The target is arylamine N-acetyltransferase from Tsukamurella.

Target sequence: MNDDAAWGAPALDLPRYLHRIGLQAPPAPDLAGLSTLVRAHALTLPWENFDAVRGIPGELTIDALQRRMIEGRRGYGCTGHVPLLAAALQRTGFRFGAASGRVLVDGGPSASTHALLIVEVDGAPHLAEVGFGAVPLAPLRLESGLEQDAGGWRYRLTAEAVGFGEEWRLDFLDPSSGQWRPQYRFALADRTWSDLRMTNFYVATSPHSPFRGRLMAVVNRPGERHVLTRDAVISTRPDGFRETVPYVAADRRAILAESFAIDLPEDEAAALAAVSGS

Starting minibinder sequence: LRFRVSSDDDDDDDDFFNFFFGDFLSREEERFIRQMKKELEEVVKSGKKNGKKGSKELEKAKKYLLEEADEKNERYEKIAERLVDSYLRRA

Folding the sequences together gives this model.
């Protein structure tokens, strides 16, 4: 059986997934239902790159993902979040496809290491972004130039000519500076779960991966975001509030458990510290 | 020890890390935190070498280090204070 076409959806324990993210019943396959799923997923399930930092690509099956993220208290990067939500969308009757995103950075191009979902609801395509770490708390309509509020955070999608085609750029309004910051660019060219497995392997094992060596965890909360880095926890709010709280490596496990919903085993924490230099 | 907080155009290029997650940790803040950790570790190490308790040496150093951070701005002073307190809890 080819799981790519089904996103492994039969293996998902949908009632358990819904309960884990605070939902009692499957939503209807409309914009309100999509908004409910995206918000609940984003506010509950953490982002982390700790396996990639350690060079471990991880098992990318729905069984492994739900053991880790739903039954356990661990996060993932986009390559875990996207298939998990895709399986849920398939089980709940949404029409959707996946795309690959190229993260926009100063100093040169990067590989298309981001994965995302485009969901057709209410007669229009919407970006369901749950895998980028700090994420919009609502779907974003693919309407060029439209500034959109997604749970207090401001975003904009812009259609642009790139090479011989059209791509969409996601911009985030940084509330502390008032500057629009490009996040990533993508084409509406459907990707498969096998494409995500290829990306996941690259992210964790390539010496050129931007995620190797920069440990990070991200959680979204109502009205605030928290990012753990090697050296500090950074908290931001949509009104521009920003606070940096440094920590020492010995406190990392406790901070992860208490503030990030991540139960990092002691042996993994030690291995992570060794490869990160603290 | 003195820290320099750069505010020129090079700082914008150095914020590559923050493109993924907004305006989280600047390279200037990272350098400051790393330098403070080095200094605090040296304070503890030097105290042990001279037969003194690490917590006592950290308390002596706290005032000096916070004055150094305050010369840069209030945000770095708050970062320094929190970091010193983390080391004190472990001493």
């Amino acid at each position: 059986m080819n799981d790519d076409a089904a996103w492994g959806a039969p293996a998902l324990d949908l009632p358990r997934y819904l309960h884990r993210i605070g939902l009692q019943a499957p939503p209807a396959p409309d914009l309100a239902g999509l908004s409910t799923l995206v918000r609940a997923h984003a506010l509950t399930l953490p982002w982390e790159n700790f396996d990639a930092v350690r060079g471990i690509p991880g098992e990318l099956t729905i069984d492994a993902l739900q053991r880790r993220m739903i039954e356990g208290r661990r996060g993932y990067g986009c390559t875990g979040h996207v298939p998990l939500l895709a399986a849920a969308l398939q089980r709940t009757g949404f029409r959707f496809g996946a795309a690959s995103g190229r993260v926009l950075v100063d100093g040169g191009p990067s590989a298309s290491t981001h994965a995302l979902l485009i969901v057709e609801v209410d007669g229009a395509p919407h970006l369901a972004e749950v895998g980028f770490g700090a994420v919009p708390l609502a779907p974003l309509r693919l309407e060029s130039g439209l500034e959109q509020d997604a749970g207090g955070w401001r975003y904009r999608l812009t259609a642009e000519a790139v090479g011989f085609g059209e791509e969409w750029r996601l911009d985030f309004l940084d509330p502390s500076s008032g500057q629009w910051r490009p996040q990533y660019r993508f084409a509406l060219a459907d990707r498969t779960w096998s494409d995500l497995r290829m990306t996941n392997f690259y992210v964790a094992t390539s010496p050129h991966s931007p995620f190797r060596g920069r440990l990070m965890a991200v959680v979204n909360r109502p009205g605030e975001r928290h990012v753990l880095t090697r050296d500090a926890v950074i908290s931001t709010r949509p009104d521009g509030f920003r606070e940096t709280v440094p920590y020492v490596a010995a406190d990392r496990r406790a901070i992860l458990a208490e503030s990030f919903a991540i139960d990092l085993p002691e042996d993994e924490a030690a291995a992570l510290a060794a490869v990160s230099g603290s | 020890l003195r820290f320099r907080v750069s505010s020129d155009d090079d700082d914008d290029d150095d914020d590559f890390f923050n493109f993924f997650f907004g305006d989280f940790l600047s390279r200037e803040e990272e350098r400051f935190i790393r330098q403070m950790k080095k200094e605090l570790e040296e304070v503890v190490k030097s105290g042990k070498k001279n037969g003194k308790k690490g917590s006592k040496e950290l308390e002596k150093a706290k005032k000096y280090l916070l004055e150094e951070a305050d010369e840069k701005n209030e945000r770095y002073e708050k970062i320094a204070e929190r970091l010193v307190d983390s080391y004190l809890r472990r001493a």

All structures and binding outcomes described here are computational predictions, and none comes from an assay.

## Positions 25 and 89

The first variant changes the binder's L to T at position 25, in helix 2, and R to F at position 89, in helix 4. L25 rests against the target's T229 and I234, while R89 only grazes its D251. As a result of these substitutions, predicted affinity is lost, and the starting design remains the running best.

T25 merely brushes I234 and R242, F89 finds no lasting partner, and the binder's R82 stops packing against the target's E243. Thinner contact along both helices may explain the loss, but neither substitution is isolated.

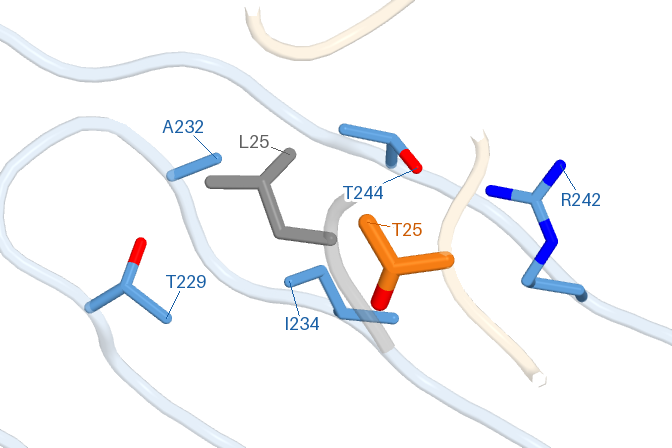
L to T at position 25, with the old side chain gray, the new one orange, and target residues including T229, I234 and R242 blue. Only one of the repeated predictions is pictured each time, with dashes for its possible hydrogen bonds; the text goes by what most predictions agree on, which may be fewer bonds.

## Position 16

Consider F to L at position 16, in helix 1, where the phenyl ring lies against the target's V105. It tends to leave predicted binding alone and is not carried forward. L16 has no persistent contact with the target, so the ring's contribution appears small in this pose.

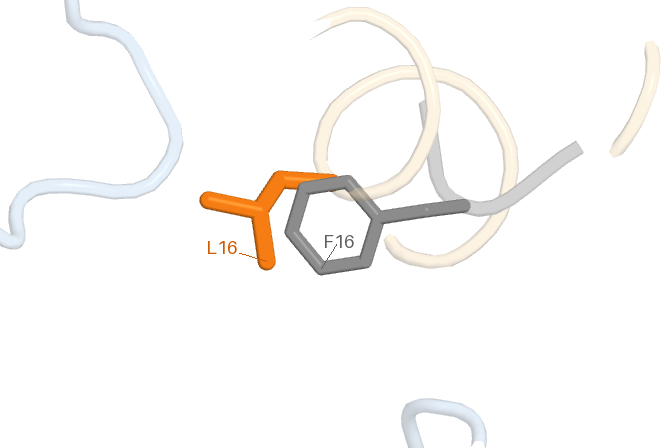
F to L at position 16, with the old binder overlaid on the new pose and no target residue near enough to draw.

## Positions 23 and 33

This variant combines D to T at position 23, in a loop, with I to M at position 33, in helix 2. D23 hydrogen-bonds through its backbone to the target's R242 and sits near the like-charged D174; I33 packs against the target's P246. Grafting the pair onto the running best greatly loosens its predicted grip, and both are discarded.

The complex cannot be modelled reliably, leaving no new contacts to interpret. Threonine could disturb the loop, or flexible methionine could fit P246 less well than branched isoleucine.

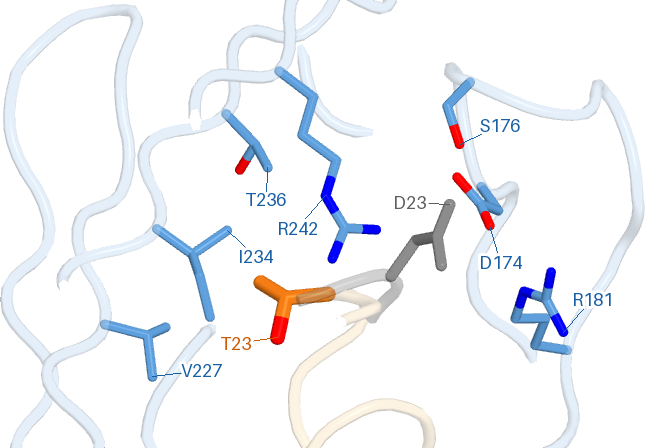
D to T at position 23, with target residues including D174, S176 and R242.

## Positions 33 and 83

Here I to M at position 33 accompanies L to K at position 83, in helix 4. Both original side chains contact the target's P246. The variant is predicted to bind far less strongly and is set aside.

Again, no dependable pose emerges. Lysine would bring a charge to a nonpolar patch around the proline ring, which is plausibly costly. Methionine at 33 is also suspect, being common to this variant and the preceding one, although it is never tested alone.

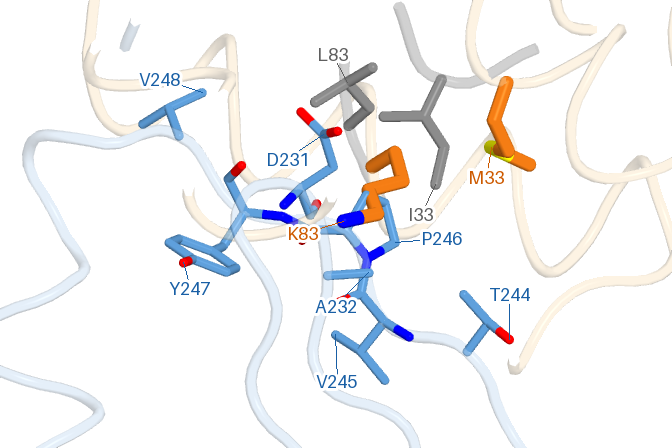
I to M at position 33 and L to K at position 83, overlaid on the earlier design's pose beside target residues including T244, P246 and V248.

## Positions 17 and 82

The substitutions are F to R at position 17, in helix 1, and R to K at position 82, in helix 4. F17 touches the target's R214, M216 and T229. R82 lies along its E243, V245 and P246, forming a salt bridge with E243. If the binder is given both, it is expected to bind about as well as before, so the running best stands.

R17 packs against R214 and makes a backbone hydrogen bond with it, perhaps offsetting the missing ring. K82 preserves the salt bridge and the P246 contact, suggesting that either basic side chain can serve.

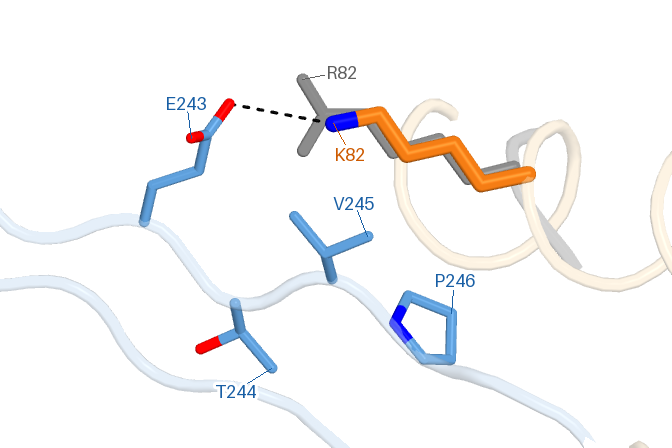
R to K at position 82, beside the target's E243, T244, V245 and P246.

## Position 26

The next substitution is S to I at position 26, in helix 2, where serine makes only glancing contact with the target's R242. The variant shows better predicted binding and becomes the running best.

I26 packs against I234 and R242, probably supplying nonpolar surface that the small, polar serine lacks. The pose also shifts. The binder's F19 gains contact with the target's V103, F21 reaches I234, and G22 forms a backbone hydrogen bond with R181. Meanwhile, the binder's F20 leaves F132, and F24 leaves V227 and I234. The benefit may thus reflect the rearrangement as well as local packing.

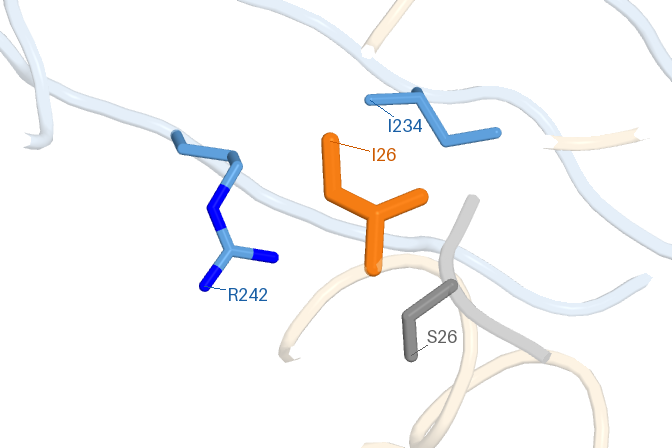
S to I at position 26, beside the target's I234 and R242.

## Positions 30 and 79

This variant pairs E to N at position 30, in helix 2, with I to E at position 79, in helix 4. E30 hydrogen-bonds to the target's T229 but lies near the negatively charged D231, and I79 rests on its T244 and P246. As a result of the two substitutions, much predicted affinity is lost, and neither is kept.

The pose is too uncertain to assign contacts. Asparagine should relieve repulsion from D231, but glutamate against P246 could bury a charge without a partner, a plausible though unproven cause.

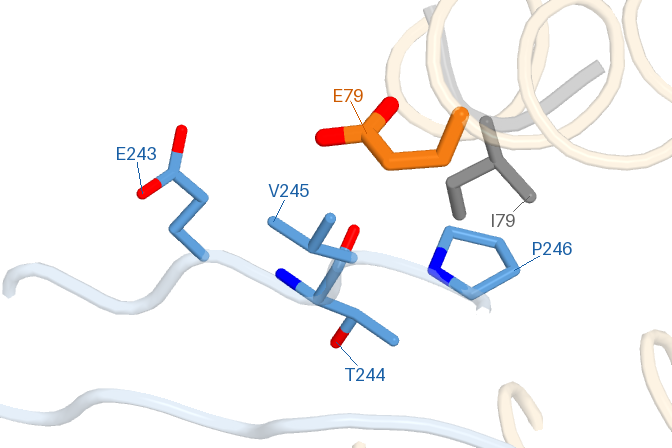
I to E at position 79, beside the target's E243, T244, V245 and P246.

## Positions 30 and 70

Consider E to M at position 30 together with D to K at position 70, in helix 3. E30 still sits by the target's T229 and D231, while D70 has no regular contact with the target. The combination tends to improve predicted binding, and both substitutions enter the running best.

M30 packs against D231 and A232, whereas K70 stays out of the interface. Exchanging repulsion for nonpolar contact is an appealing explanation, but K70 could contribute through overall charge or helix stability.

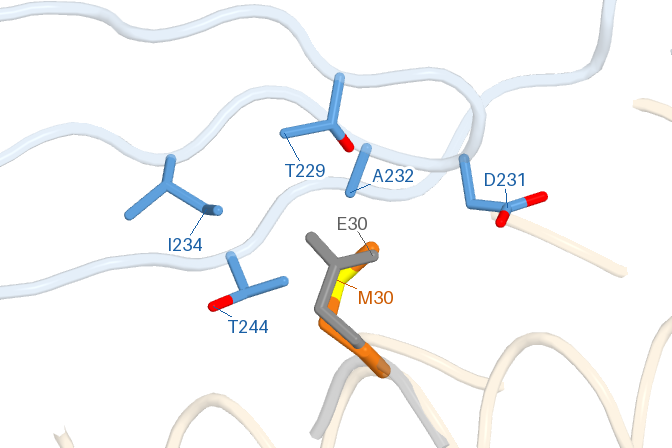
E to M at position 30, with target residues including T229, D231 and A232.

## Position 19

The binder next receives F to Y at position 19, in helix 1, where the ring sits among the target's V103, F132 and Q183. Grafting this onto the running best leaves its predicted grip essentially unchanged, and phenylalanine stays. Y19 contacts V103 and V105 instead, so the site seems to accommodate the added hydroxyl without rewarding it.

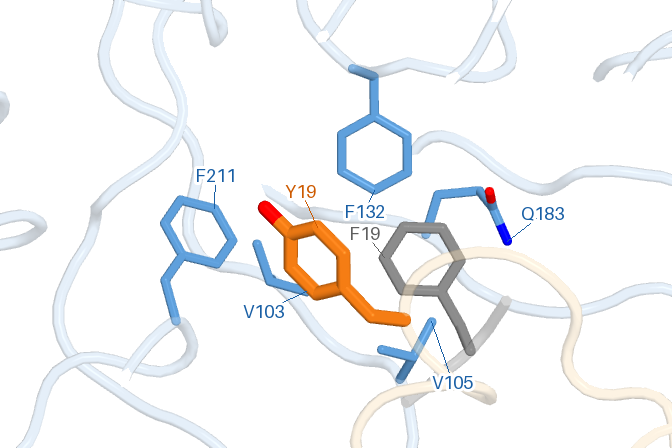
F to Y at position 19, with target residues including V103, V105, F132 and Q183.

## Positions 15 and 90

This variant carries D to P at position 15, at the start of helix 1, and R to H at position 90, in helix 4. D15 scarcely reaches the target's V105. R90 packs against its V248 and A250 and forms a salt bridge with D251. The variant is predicted to bind more strongly and replaces the running best.

P15 lies against V105, while H90 contacts A250 and D251 and hydrogen-bonds to the latter. Elsewhere, the binder's D11 and D14 form salt bridges with the target's R230 and R214, respectively, and its D23 hydrogen-bonds to S176. Proline may stiffen the helix start and position the neighboring acids, though its effect cannot be separated from that of histidine.

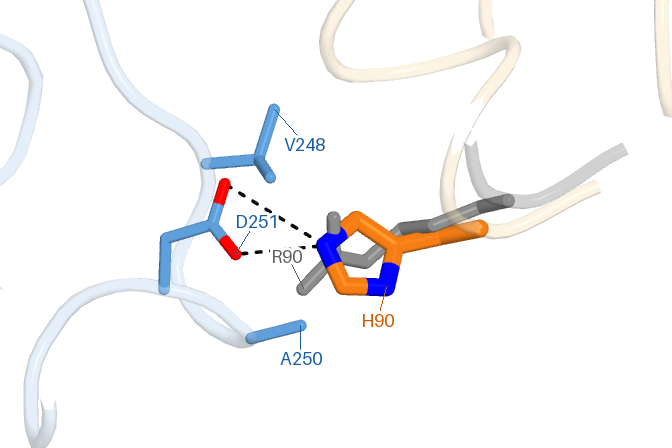
R to H at position 90, beside the target's V248, A250 and D251.

## Position 25

The substitution is L to D at position 25, where leucine now leans on the target's R242. If the binder is given this aspartate, it is expected to bind no differently, and the running best is retained. D25 forms a salt bridge with R242, but the binder's D23 loses its hydrogen bond to S176. The new charge pair may simply compensate for the contacts given up.

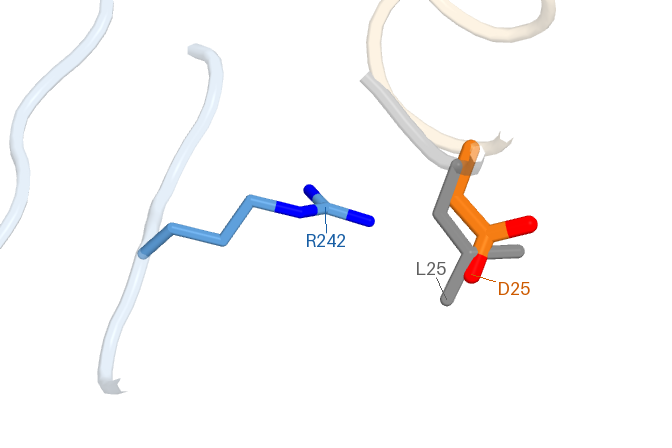
L to D at position 25, beside the target's R242.

## Positions 21 and 37

Here F to H at position 21, in a loop, is combined with K to V at position 37, in helix 2. F21 covers the target's V227, T229 and I234. K37 packs and forms a salt bridge with its D231, and hydrogen-bonds to the backbone of its Y247. The variant shows poorer predicted binding and is dropped.

H21 only skims V105 and R181, and V37 makes no sustained contact. The binder's H90 gains packing with V248, but its D11 loses the R230 salt bridge and its F19 leaves L104 and Q183. Either substitution could be responsible, since histidine is more polar than phenylalanine and valine lacks lysine's reach and charge.

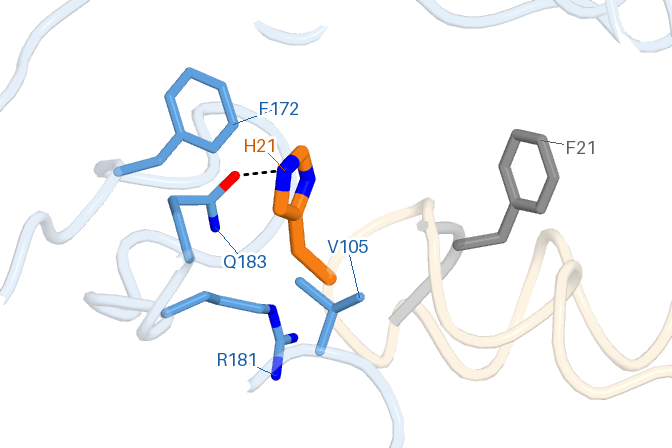
F to H at position 21, with the old binder overlaid on the new pose near the target's V105, F172, R181 and Q183.

## Positions 75 and 79

Both substitutions lie in helix 4: R to L at position 75 and I to E at position 79. R75 hydrogen-bonds to the backbone of the target's R242 despite their like charges, and I79 touches its P246. As a result of this pair, predicted affinity falls sharply, and the running best is unchanged.

L75 has no stable target contact, while E79 remains against P246. The binder's D23 and L25 also lose their respective contacts with S176 and R242. Both variants containing E79 fare very poorly, consistent with a penalty for placing charge against the proline.

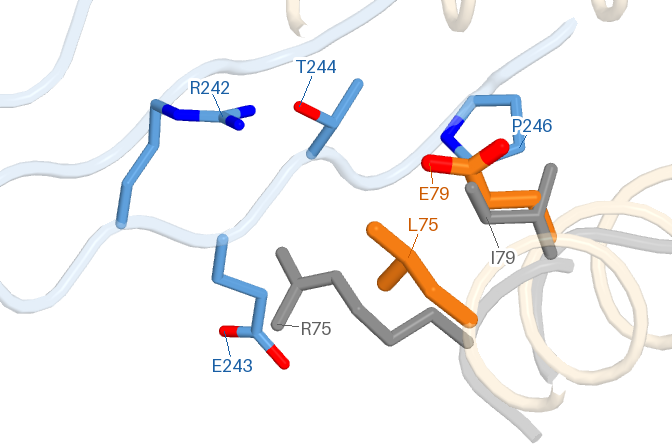
R to L at position 75 and I to E at position 79, beside the target's R242, E243, T244 and P246.

## Positions 25 and 75

Consider L to F at position 25 with R to E at position 75, both replacing residues that contact the target's R242. The pair tends to leave predicted binding where it is and is not adopted.

F25 keeps the packing against R242, E75 has no consistent partner, and the binder's D11 loses its salt bridge to R230. The hydrogen bond from R75 therefore seems dispensable, which adds to the suspicion that E79 drives the preceding loss.

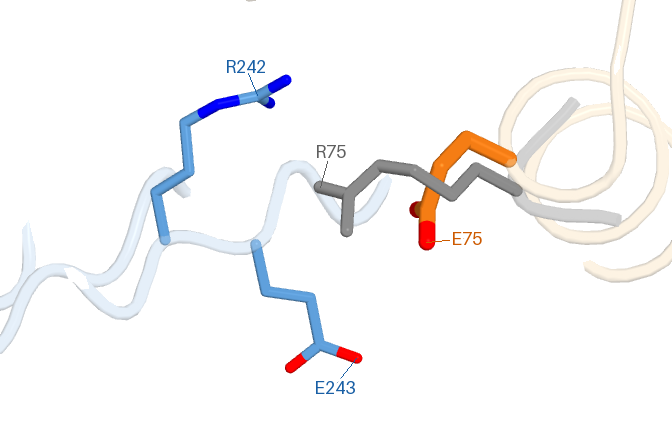
R to E at position 75, beside the target's R242 and E243.

## The resulting design

The overall best carries D to P at position 15, S to I at 26, E to M at 30, D to K at 70 and R to H at 90. It is predicted to bind far better than the starting design, with a confidently modelled interface.

Final sequence: LRFRVSSDDDDDDDPFFNFFFGDFLIREEMRFIRQMKKELEEVVKSGKKNGKKGSKELEKAKKYLLEEAKEKNERYEKIAERLVDSYLRHA

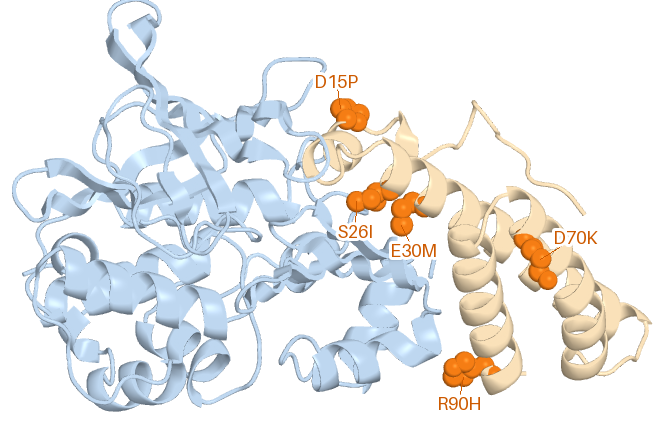
The whole final complex, with the target pale blue, the binder pale orange and the side chains that differ from the start as orange spheres.

The predictions favor nonpolar side chains along the target's exposed strands: binder I26 against I234 and R242, M30 against A232, and I33, I79 and L83 around P246. Only the predicted gain from I26 is seen in isolation. They also favor an aromatic binder residue at 19, near V103 and V105, and retaining F21 over V227, T229 and I234, with P15 beside V105.

Around this packing, the favored design matches the target's charges. Binder K37 meets D231, a basic residue at 82 meets E243, and R89 and H90 meet D251, while binder D11 and D14 face R230 and R214, and D23 and E29 face R242. Binder positions 16, 17, 25 and 75 appear more tolerant. The predictions argue most strongly against charge at binder positions 79 and 83, and counsel caution in replacing D23, I33, F21 or K37, although each of these warnings rests on paired substitutions.